The target was a caspase b-like protein from Engraulis encrasicolus, possibly a single domain of it: MEQTVDPDLKEVLRKTLDDLDERAFKSFKRDLRDQKKIPWSQLETADRDDTVDLMVQVYTSEAGDVMLSILLKIGQNQLAHDLNRNLISDQESQHLAIGEG

The starting binder was an antibody Fv: VH: QVQLVQSGAEVKKPGASVKVSCRASGYTFGKNFVSWVRQAPGQGLEWMGWIFFNVAITDYSQKLQGRVTMTTDTSTNTVYMELRTLQSDDTAVYYCARPSTDDLAGLLEDLLAVWGQGTTVTVSS VL: DVVMTQSPLSLPVTLGQPASISCRSSQSIQLNYGDTFLNWFQQGPGQSPRRLIYKVSDRSSGVPDRFSGSGSGTDFTLKISRVEAEDVGVYYCMQNFQTPYTFGGGTKVEIK

Folding the sequences together gives this model.
Amino acid sequence: MEQTVDPDLKEVLRKTLDDLDERAFKSFKRDLRDQKKIPWSQLETADRDDTVDLMVQVYTSEAGDVMLSILLKIGQNQLAHDLNRNLISDQESQHLAIGEG
Amino acid sequence: QVQLVQSGAEVKKPGASVKVSCRASGYTFGKNFVSWVRQAPGQGLEWMGWIFFNVAITDYSQKLQGRVTMTTDTSTNTVYMELRTLQSDDTAVYYCARPSTDDLAGLLEDLLAVWGQGTTVTVSS
Amino acid sequence: DVVMTQSPLSLPVTLGQPASISCRSSQSIQLNYGDTFLNWFQQGPGQSPRRLIYKVSDRSSGVPDRFSGSGSGTDFTLKISRVEAEDVGVYYCMQNFQTPYTFGGGTKVEIK
Repeated sequence: MEQTVDPDLKEVLRKTLDDLDERAFKSFKRDLRDQKKIPWSQLETADRDDTVDLMVQVYTSEAGDVMLSILLKIGQNQLAHDLNRNLISDQESQHLAIGEG
Repeated sequence: QVQLVQSGAEVKKPGASVKVSCRASGYTFGKNFVSWVRQAPGQGLEWMGWIFFNVAITDYSQKLQGRVTMTTDTSTNTVYMELRTLQSDDTAVYYCARPSTDDLAGLLEDLLAVWGQGTTVTVSS
Repeated sequence: DVVMTQSPLSLPVTLGQPASISCRSSQSIQLNYGDTFLNWFQQGPGQSPRRLIYKVSDRSSGVPDRFSGSGSGTDFTLKISRVEAEDVGVYYCMQNFQTPYTFGGGTKVEIK
């Protein structure tokens, strides 16, 4: 069943963060803080589900791009490439975007 | 076709900074990583870092951390690379490079498909 | 950092003859049960690099089929089946699996 952007995007992002161990998740939140769009007061105690909710609230459709970028920065290469492929899969379920966009 | 046009050659003294621009023709950079790669005279290629254009998130090689800044200007469809505290061994041709398309299929698999013409930066006293 | 090691450093070739360039990565650059992130570039004299091959064996658009890539694990090869004059230049392998992305040291191909 094809799905709209927000529900499928949140599920993909949650699954991705679930695969981070606690040390990597803490690193992820620190880099997310450094983007200066989500206050540390909200991130400090956020679990993985809370973090995804915050990212989608702030970044909207770009939340996946932000997560991908941060995963690469913190050396989570398998997850970054897996996320990239899952984002492609989600995009193809809705509409194909080819060329300049 | 996407083409990348870079700013002209620069001559700098040690300790100065240089800011090189890279503009995509015809279309916005959109959803893609723009990488910078440099090449010292007679040497190989060295990846400097990338910026993800639409969200402006960067990752720099550790060697250059603290001296390099990459930024975007969405109104002019341009990426900038600034290298500070220049030394003579920063003399190089600086290239920008990007994926061939804006779609998600090209993000990580196709990173360095399209290259700018290069910008020669010479650092001499 | 992933170290990419090329051999040979210099490769004199005869026009019309095959050429082969080797590249080895210091660690895996492959997804679990998926693609391997190995690229080949050519840089002609005075020119920007041009990507020839990505994902080990996929030719970029406009690249002649005399160029082929192969390999598995950490060992990769670029082959030119019949060298032409336009093939002179320096060839680089490169991994884009993890940052920092890294290039091999280059292989200079020249006509002898």

The site lay on the target's helices. VH covered Glu62 to Lys73, while its CDR-H3 loop reached Asn84 and Ile88, and VL lay over Asn77, Gln78 and His81. Binder residues are marked VH or VL, unmarked residues are the target's, and numbering is sequential along each chain.

All structures and binding outcomes here were predicted by computer, not measured. Each candidate was compared with the template, the best design up to that point.

## Candidate 1

VH Val55Ala with VL Gln98Phe gave a poorer predicted binder. VH Val55 had packed against Glu62 and Val66, whereas alanine only grazed Gln35. VL Phe98 lay against Asn77, as the glutamine had. Lost VH packing was a plausible cause, though neither substitution was tested alone.

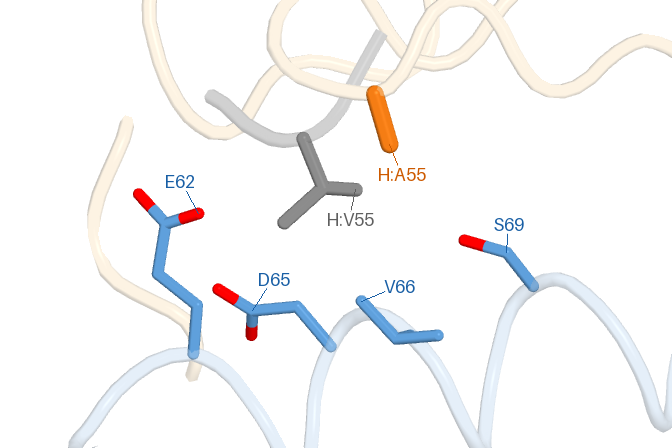
VH Val55Ala near Glu62 and Val66, with the old side chain gray, the new one orange and target residues blue. Throughout, dashed lines are the polar contacts of just the one model drawn; a bond that most other predictions lack is treated as absent in the text.

## Candidate 2

With VH Trp50Asp and VH Leu107Phe, computed binding went down. The tryptophan's broad ring had covered Ser69, Leu72 and Lys73, and the small, charged aspartate held no contact. VH Phe107 gained packing on Leu68 and a backbone hydrogen bond with Asn84, apparently too little to compensate.

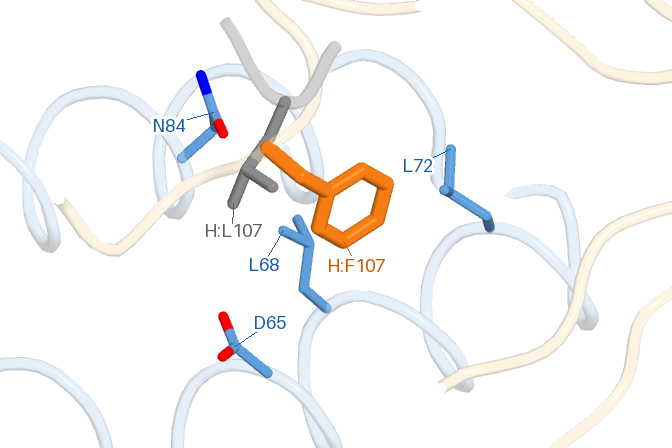
VH Leu107Phe beside Leu68 and Asn84.

## Candidate 3

VH Asp102Asn left predicted affinity about the same. Neither side chain made a lasting target contact, so this CDR-H3 charge seemed to matter little.

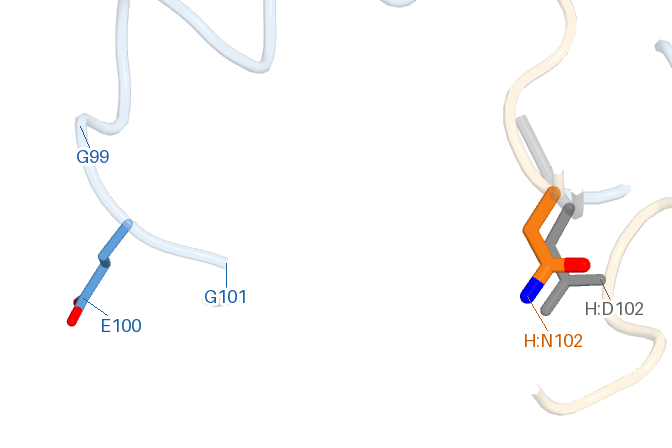
VH Asp102Asn with the target's Gly99, Glu100 and Gly101.

## Candidate 4

Combining VH Lys31Ile and VH Ile57Arg was expected to hurt badly. The lysine had formed a salt bridge with Asp65, and VH Ile57 had nestled against Gln35, Val66 and Ser69. The candidate could not be placed reliably on the target, so its contacts were unknown. Losing the charge pair or crowding a long cation onto Val66 could each have contributed.

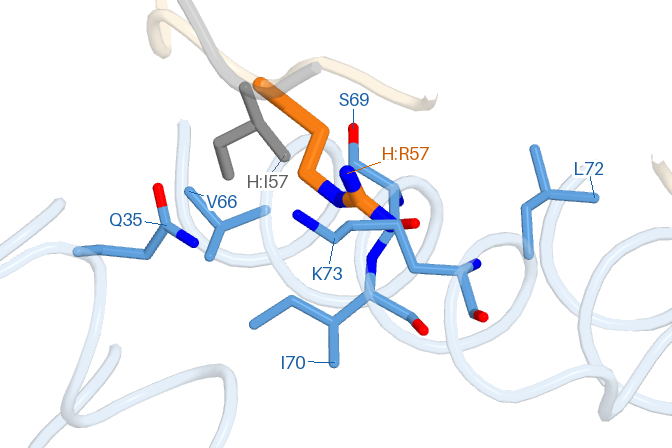
VH Ile57Arg, laid onto the template's pose, near Gln35, Val66 and Ser69.

## Candidate 5

Predicted affinity increased with VH Leu107Arg. Leucine had only brushed Leu68 and Asn84, but arginine formed a salt bridge with Asp65 and a hydrogen bond with Asn84. Its length and charged tip probably suited these polar partners. VH Leu104 also gained a backbone hydrogen bond with Asn84, while VH Asn54 lost its bond to Glu62 and VH Leu108 slipped off Leu72. This candidate became the template.

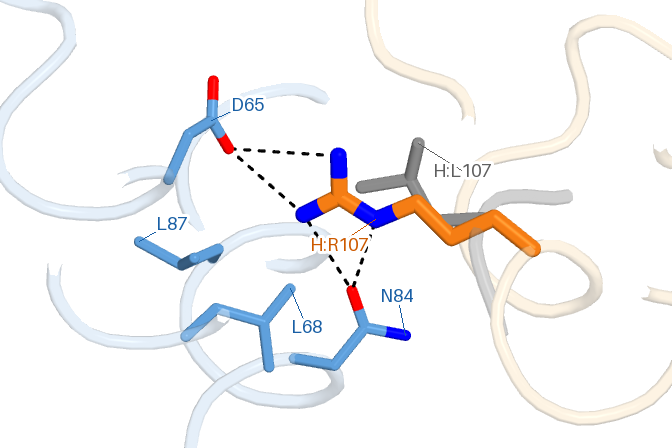
VH Leu107Arg with Asp65, Leu68 and Asn84.

## Candidate 6

VH Glu109Lys made no appreciable difference to computed binding. The glutamate had paired with Arg85 in the starting design but had no steady partner in this template, and neither did lysine. A new hydrogen bond from VL Tyr33 to Asp82 brought no evident benefit.

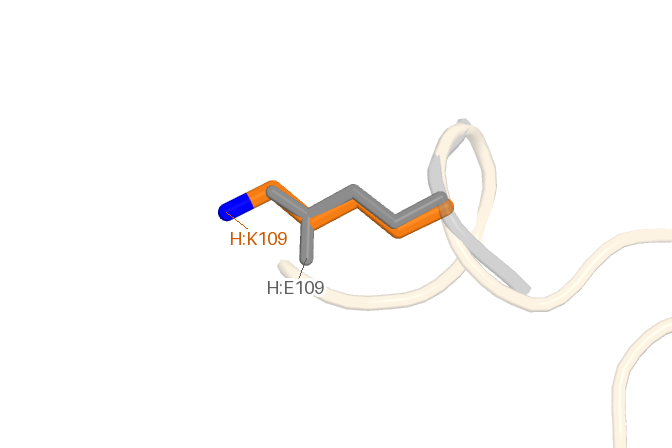
VH Glu109Lys, with no target residue near enough to draw.

## Candidate 7

After VL Asn32Leu, predicted affinity held steady. Both residues hydrogen-bonded to Gln78 through the backbone, which likely explained why the side chain could change.

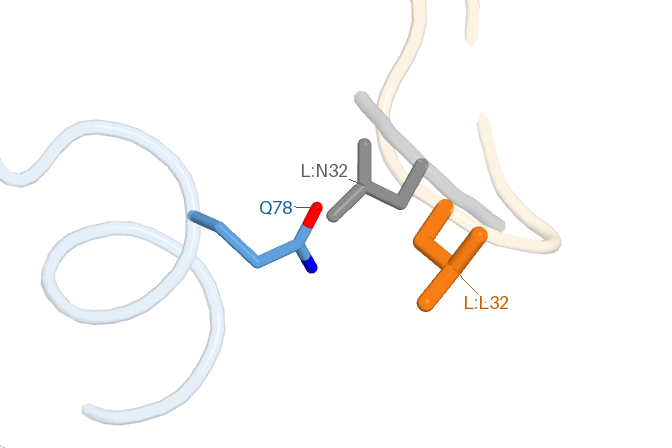
VL Asn32Leu next to Gln78.

## Candidate 8

VL Gln98His was expected neither to help nor to hurt. By now the glutamine only skimmed Asn77, and histidine did the same, suggesting a peripheral position.

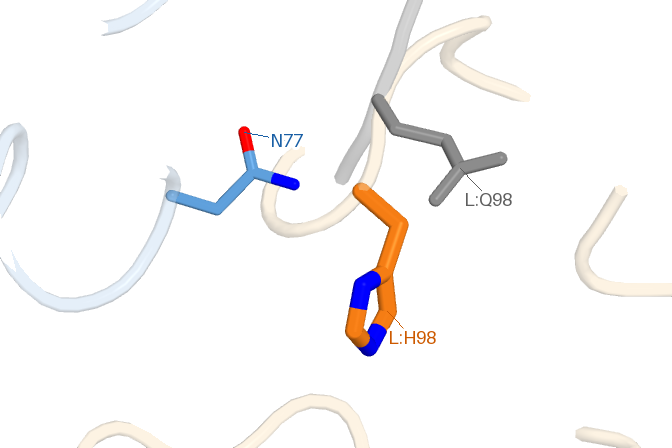
VL Gln98His next to Asn77.

## Candidate 9

The candidate carrying VH Lys31Tyr and VH Phe52Tyr was expected to be a weaker binder. VH Tyr31 rested on Glu62, giving up the salt bridge with Asp65. VH Tyr52 kept the packing on Asp65 and added a hydrogen bond to it, while VH Leu104 lost its hold on Asn84 and Ile88. A neutral hydroxyl may have been poor compensation for the lost charge pair.

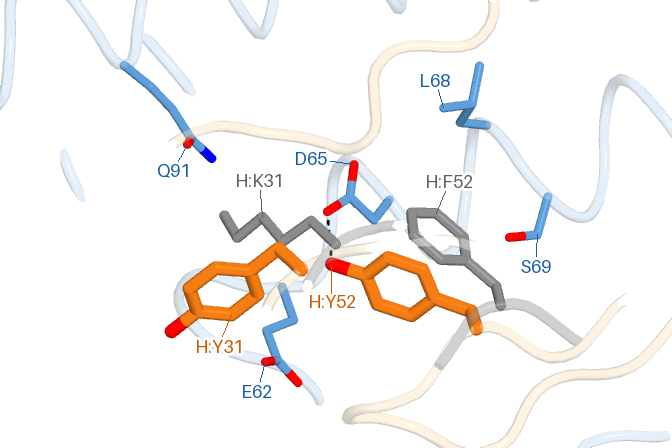
VH Lys31Tyr and VH Phe52Tyr around Glu62 and Asp65.

## Candidate 10

Pairing VH Lys31Tyr with VH Leu108Phe decreased predicted affinity. The tyrosine scarcely reached Asp65, so the salt bridge was gone again. The phenylalanine kept leucine's contacts with His81 and Asn84 and extended to Leu68 and Leu72. The lysine's loss was the common thread with candidates 4 and 9, although it was never isolated.

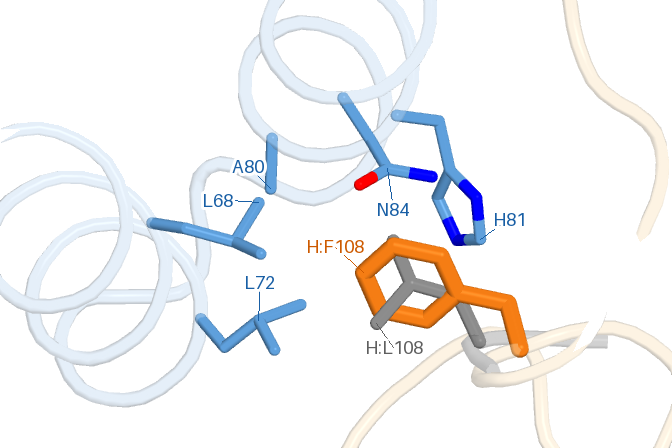
VH Leu108Phe among Leu68, Leu72, His81 and Asn84.

## Candidate 11

Computed binding stayed about level with VH Asn54Gly. Glycine gave up the hydrogen bond to Asp65, and VH Trp50 left Lys73, while VH Phe33 picked up Ser69 and VH Arg107 picked up Leu68. The bond appeared dispensable, perhaps because two salt bridges already engaged Asp65.

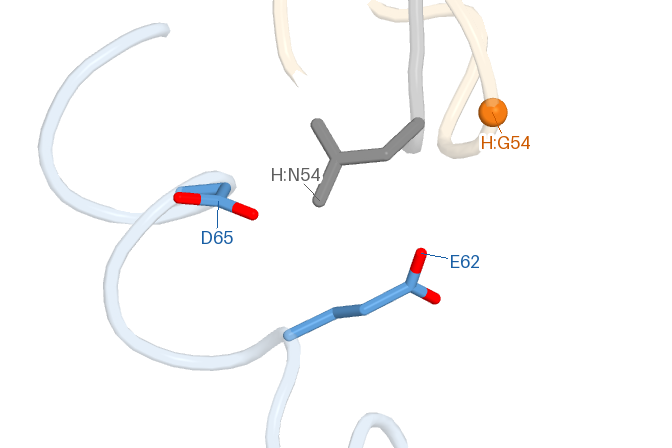
VH Asn54Gly near Glu62 and Asp65.

## Candidate 12

VL Tyr33Leu yielded a comparable predicted binder. Neither residue touched the target consistently, so the ring apparently had little to contribute.

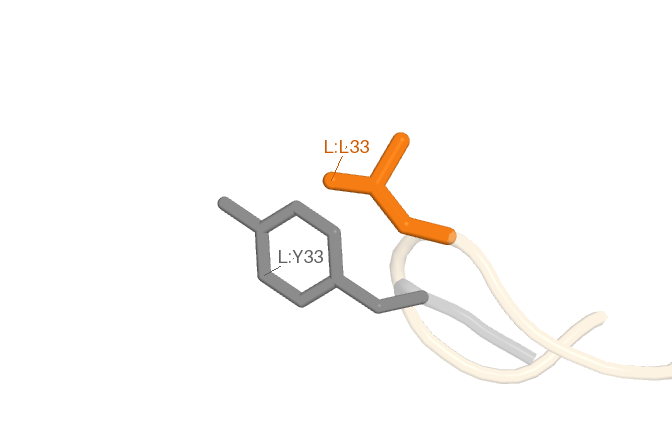
VL Tyr33Leu, with no target residue within drawing range.

## Candidate 13

With VH Phe33Tyr, predicted affinity was essentially unchanged. Phenylalanine had packed on Leu68 and Leu72. Tyrosine kept Leu72 but traded Leu68 for packing and a hydrogen bond with Ser69, seemingly an even exchange.

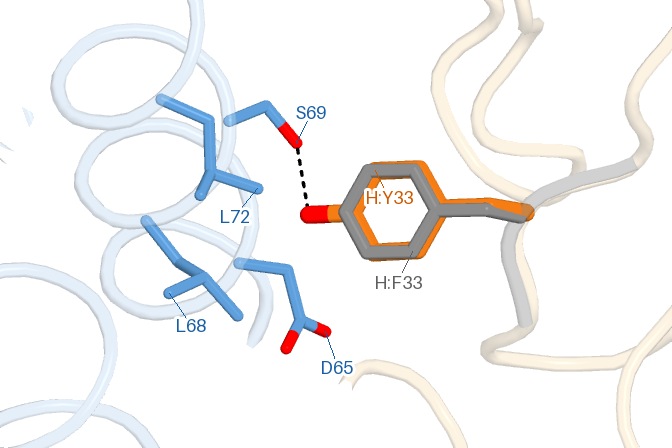
VH Phe33Tyr beside Leu68, Ser69 and Leu72.

## Candidate 14

Computed binding went down sharply with VH Asn54Glu and VH Arg107Asn. The glutamate lost the hydrogen bond to Asp65 and put a negative charge close to Glu62. The short, neutral VH Asn107 had no salt bridge and hardly reached Asn84, and VH Leu104 lost its backbone bond there. Since glycine had been tolerated at VH 54, repulsion and the missing arginine were the likelier causes, in unknown proportions.

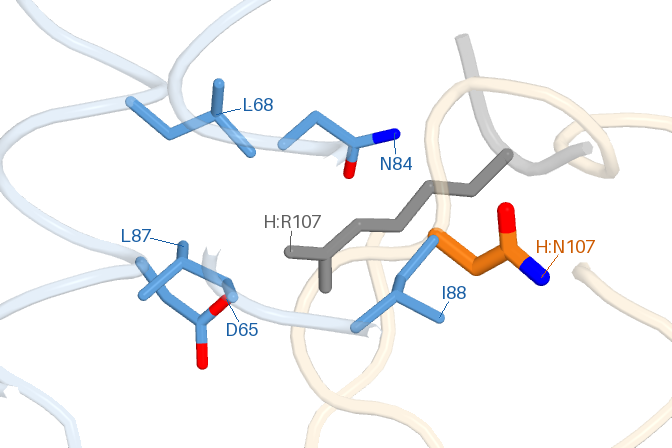
VH Arg107Asn with Asp65, Leu68 and Asn84.

## Candidate 15

VH Leu104Val together with VH Ala105Gly had little effect on predicted affinity. The leucine had packed on Ile88 and Gln91 and made a backbone hydrogen bond with Asn84, whereas valine only grazed all three. VH Gly105, like alanine, lightly touched Asn84 and Ile88. The contacts did not explain why these losses were tolerated.

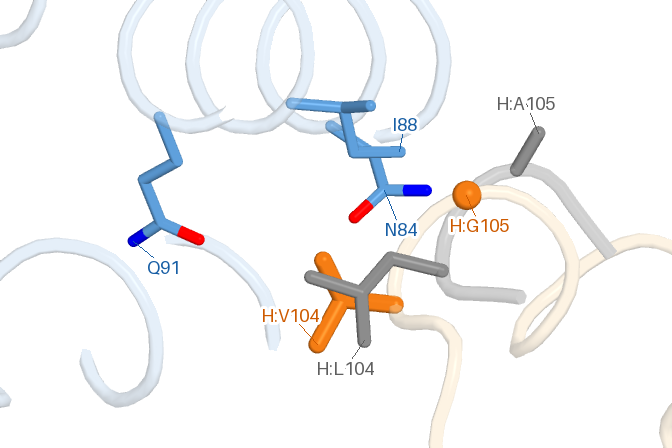
VH Leu104Val and VH Ala105Gly near Asn84, Ile88 and Gln91.

## Candidate 16

VH Phe52Leu with VH Leu111Met produced a better predicted binder. VH Leu52 packed on Asp65 as phenylalanine had, and neither residue at VH 111 made steady target contact. VH Arg107 gained packing on Leu68, while VH Trp50 lost Lys73. Those same shifts had brought no gain in candidate 11, so the contacts left the improvement unexplained. Both substitutions entered the template, and neither could be credited alone.

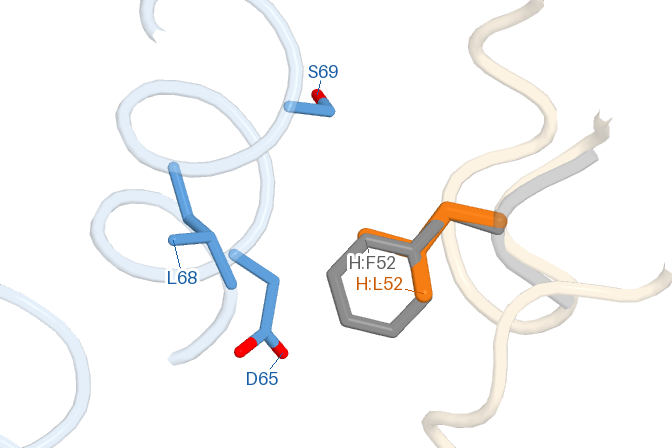
VH Phe52Leu near Asp65, Leu68 and Ser69.

## Candidate 17

With VH Leu52Gly and VL Leu31Asn, the Fv was expected to be a much weaker binder. Glycine left no side chain to pack on Asp65, and VL Asn31 kept His81 but lost the packing on Gln78. Stripping nonpolar surface from both chains probably outweighed new contacts with Leu87, Gln78 and Asp82 made by other residues.

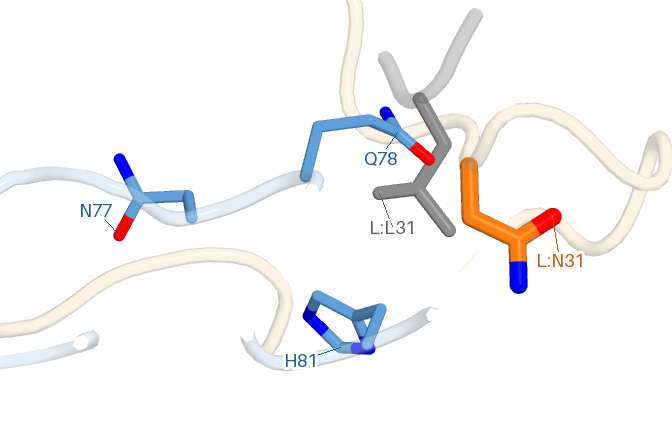
VL Leu31Asn beside Asn77, Gln78 and His81.

## The final design

Candidate 16 was the best overall, carrying VH Phe52Leu, VH Leu107Arg and VH Leu111Met. It was a far better predicted binder than the starting Fv, with a confidently modelled interface.

Its sequence was: VH: QVQLVQSGAEVKKPGASVKVSCRASGYTFGKNFVSWVRQAPGQGLEWMGWILFNVAITDYSQKLQGRVTMTTDTSTNTVYMELRTLQSDDTAVYYCARPSTDDLAGRLEDMLAVWGQGTTVTVSS VL: DVVMTQSPLSLPVTLGQPASISCRSSQSIQLNYGDTFLNWFQQGPGQSPRRLIYKVSDRSSGVPDRFSGSGSGTDFTLKISRVEAEDVGVYYCMQNFQTPYTFGGGTKVEIK

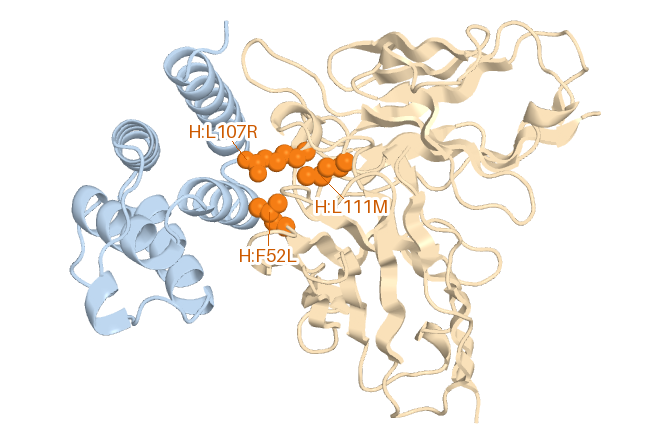
The final complex, with the target pale blue, the binder pale orange and side chains that differ from the start as orange spheres.

## What the target wants

The predictions favored positive charge around Asp65. The clearest evidence was for arginine at VH 107, which reached both Asp65 and Asn84. Lysine at VH 31 also looked worth keeping, as every candidate lacking it had lower computed binding.

Around those salt bridges, they favored hydrophobic packing: VH Trp50 on Ser69 and Leu72, VH Val55 and VH Ile57 on Val66, VH Leu52 against Asp65, and VL Leu31 on Gln78 and His81. That evidence came from paired substitutions, so individual contributions remained uncertain. Either phenylalanine or tyrosine served at VH 33, and VH Leu108, VL Phe37 and VL Phe97 completed the modelled surface over Asn77, His81 and Asn84.

The substitutions tried singly at VH 54, 102 and 109 and at VL 32, 33 and 98 barely moved predicted affinity. The predictions argued against removing the positive charges beside Asp65, placing an acid near Glu62, or replacing the main packing residues with small or charged side chains.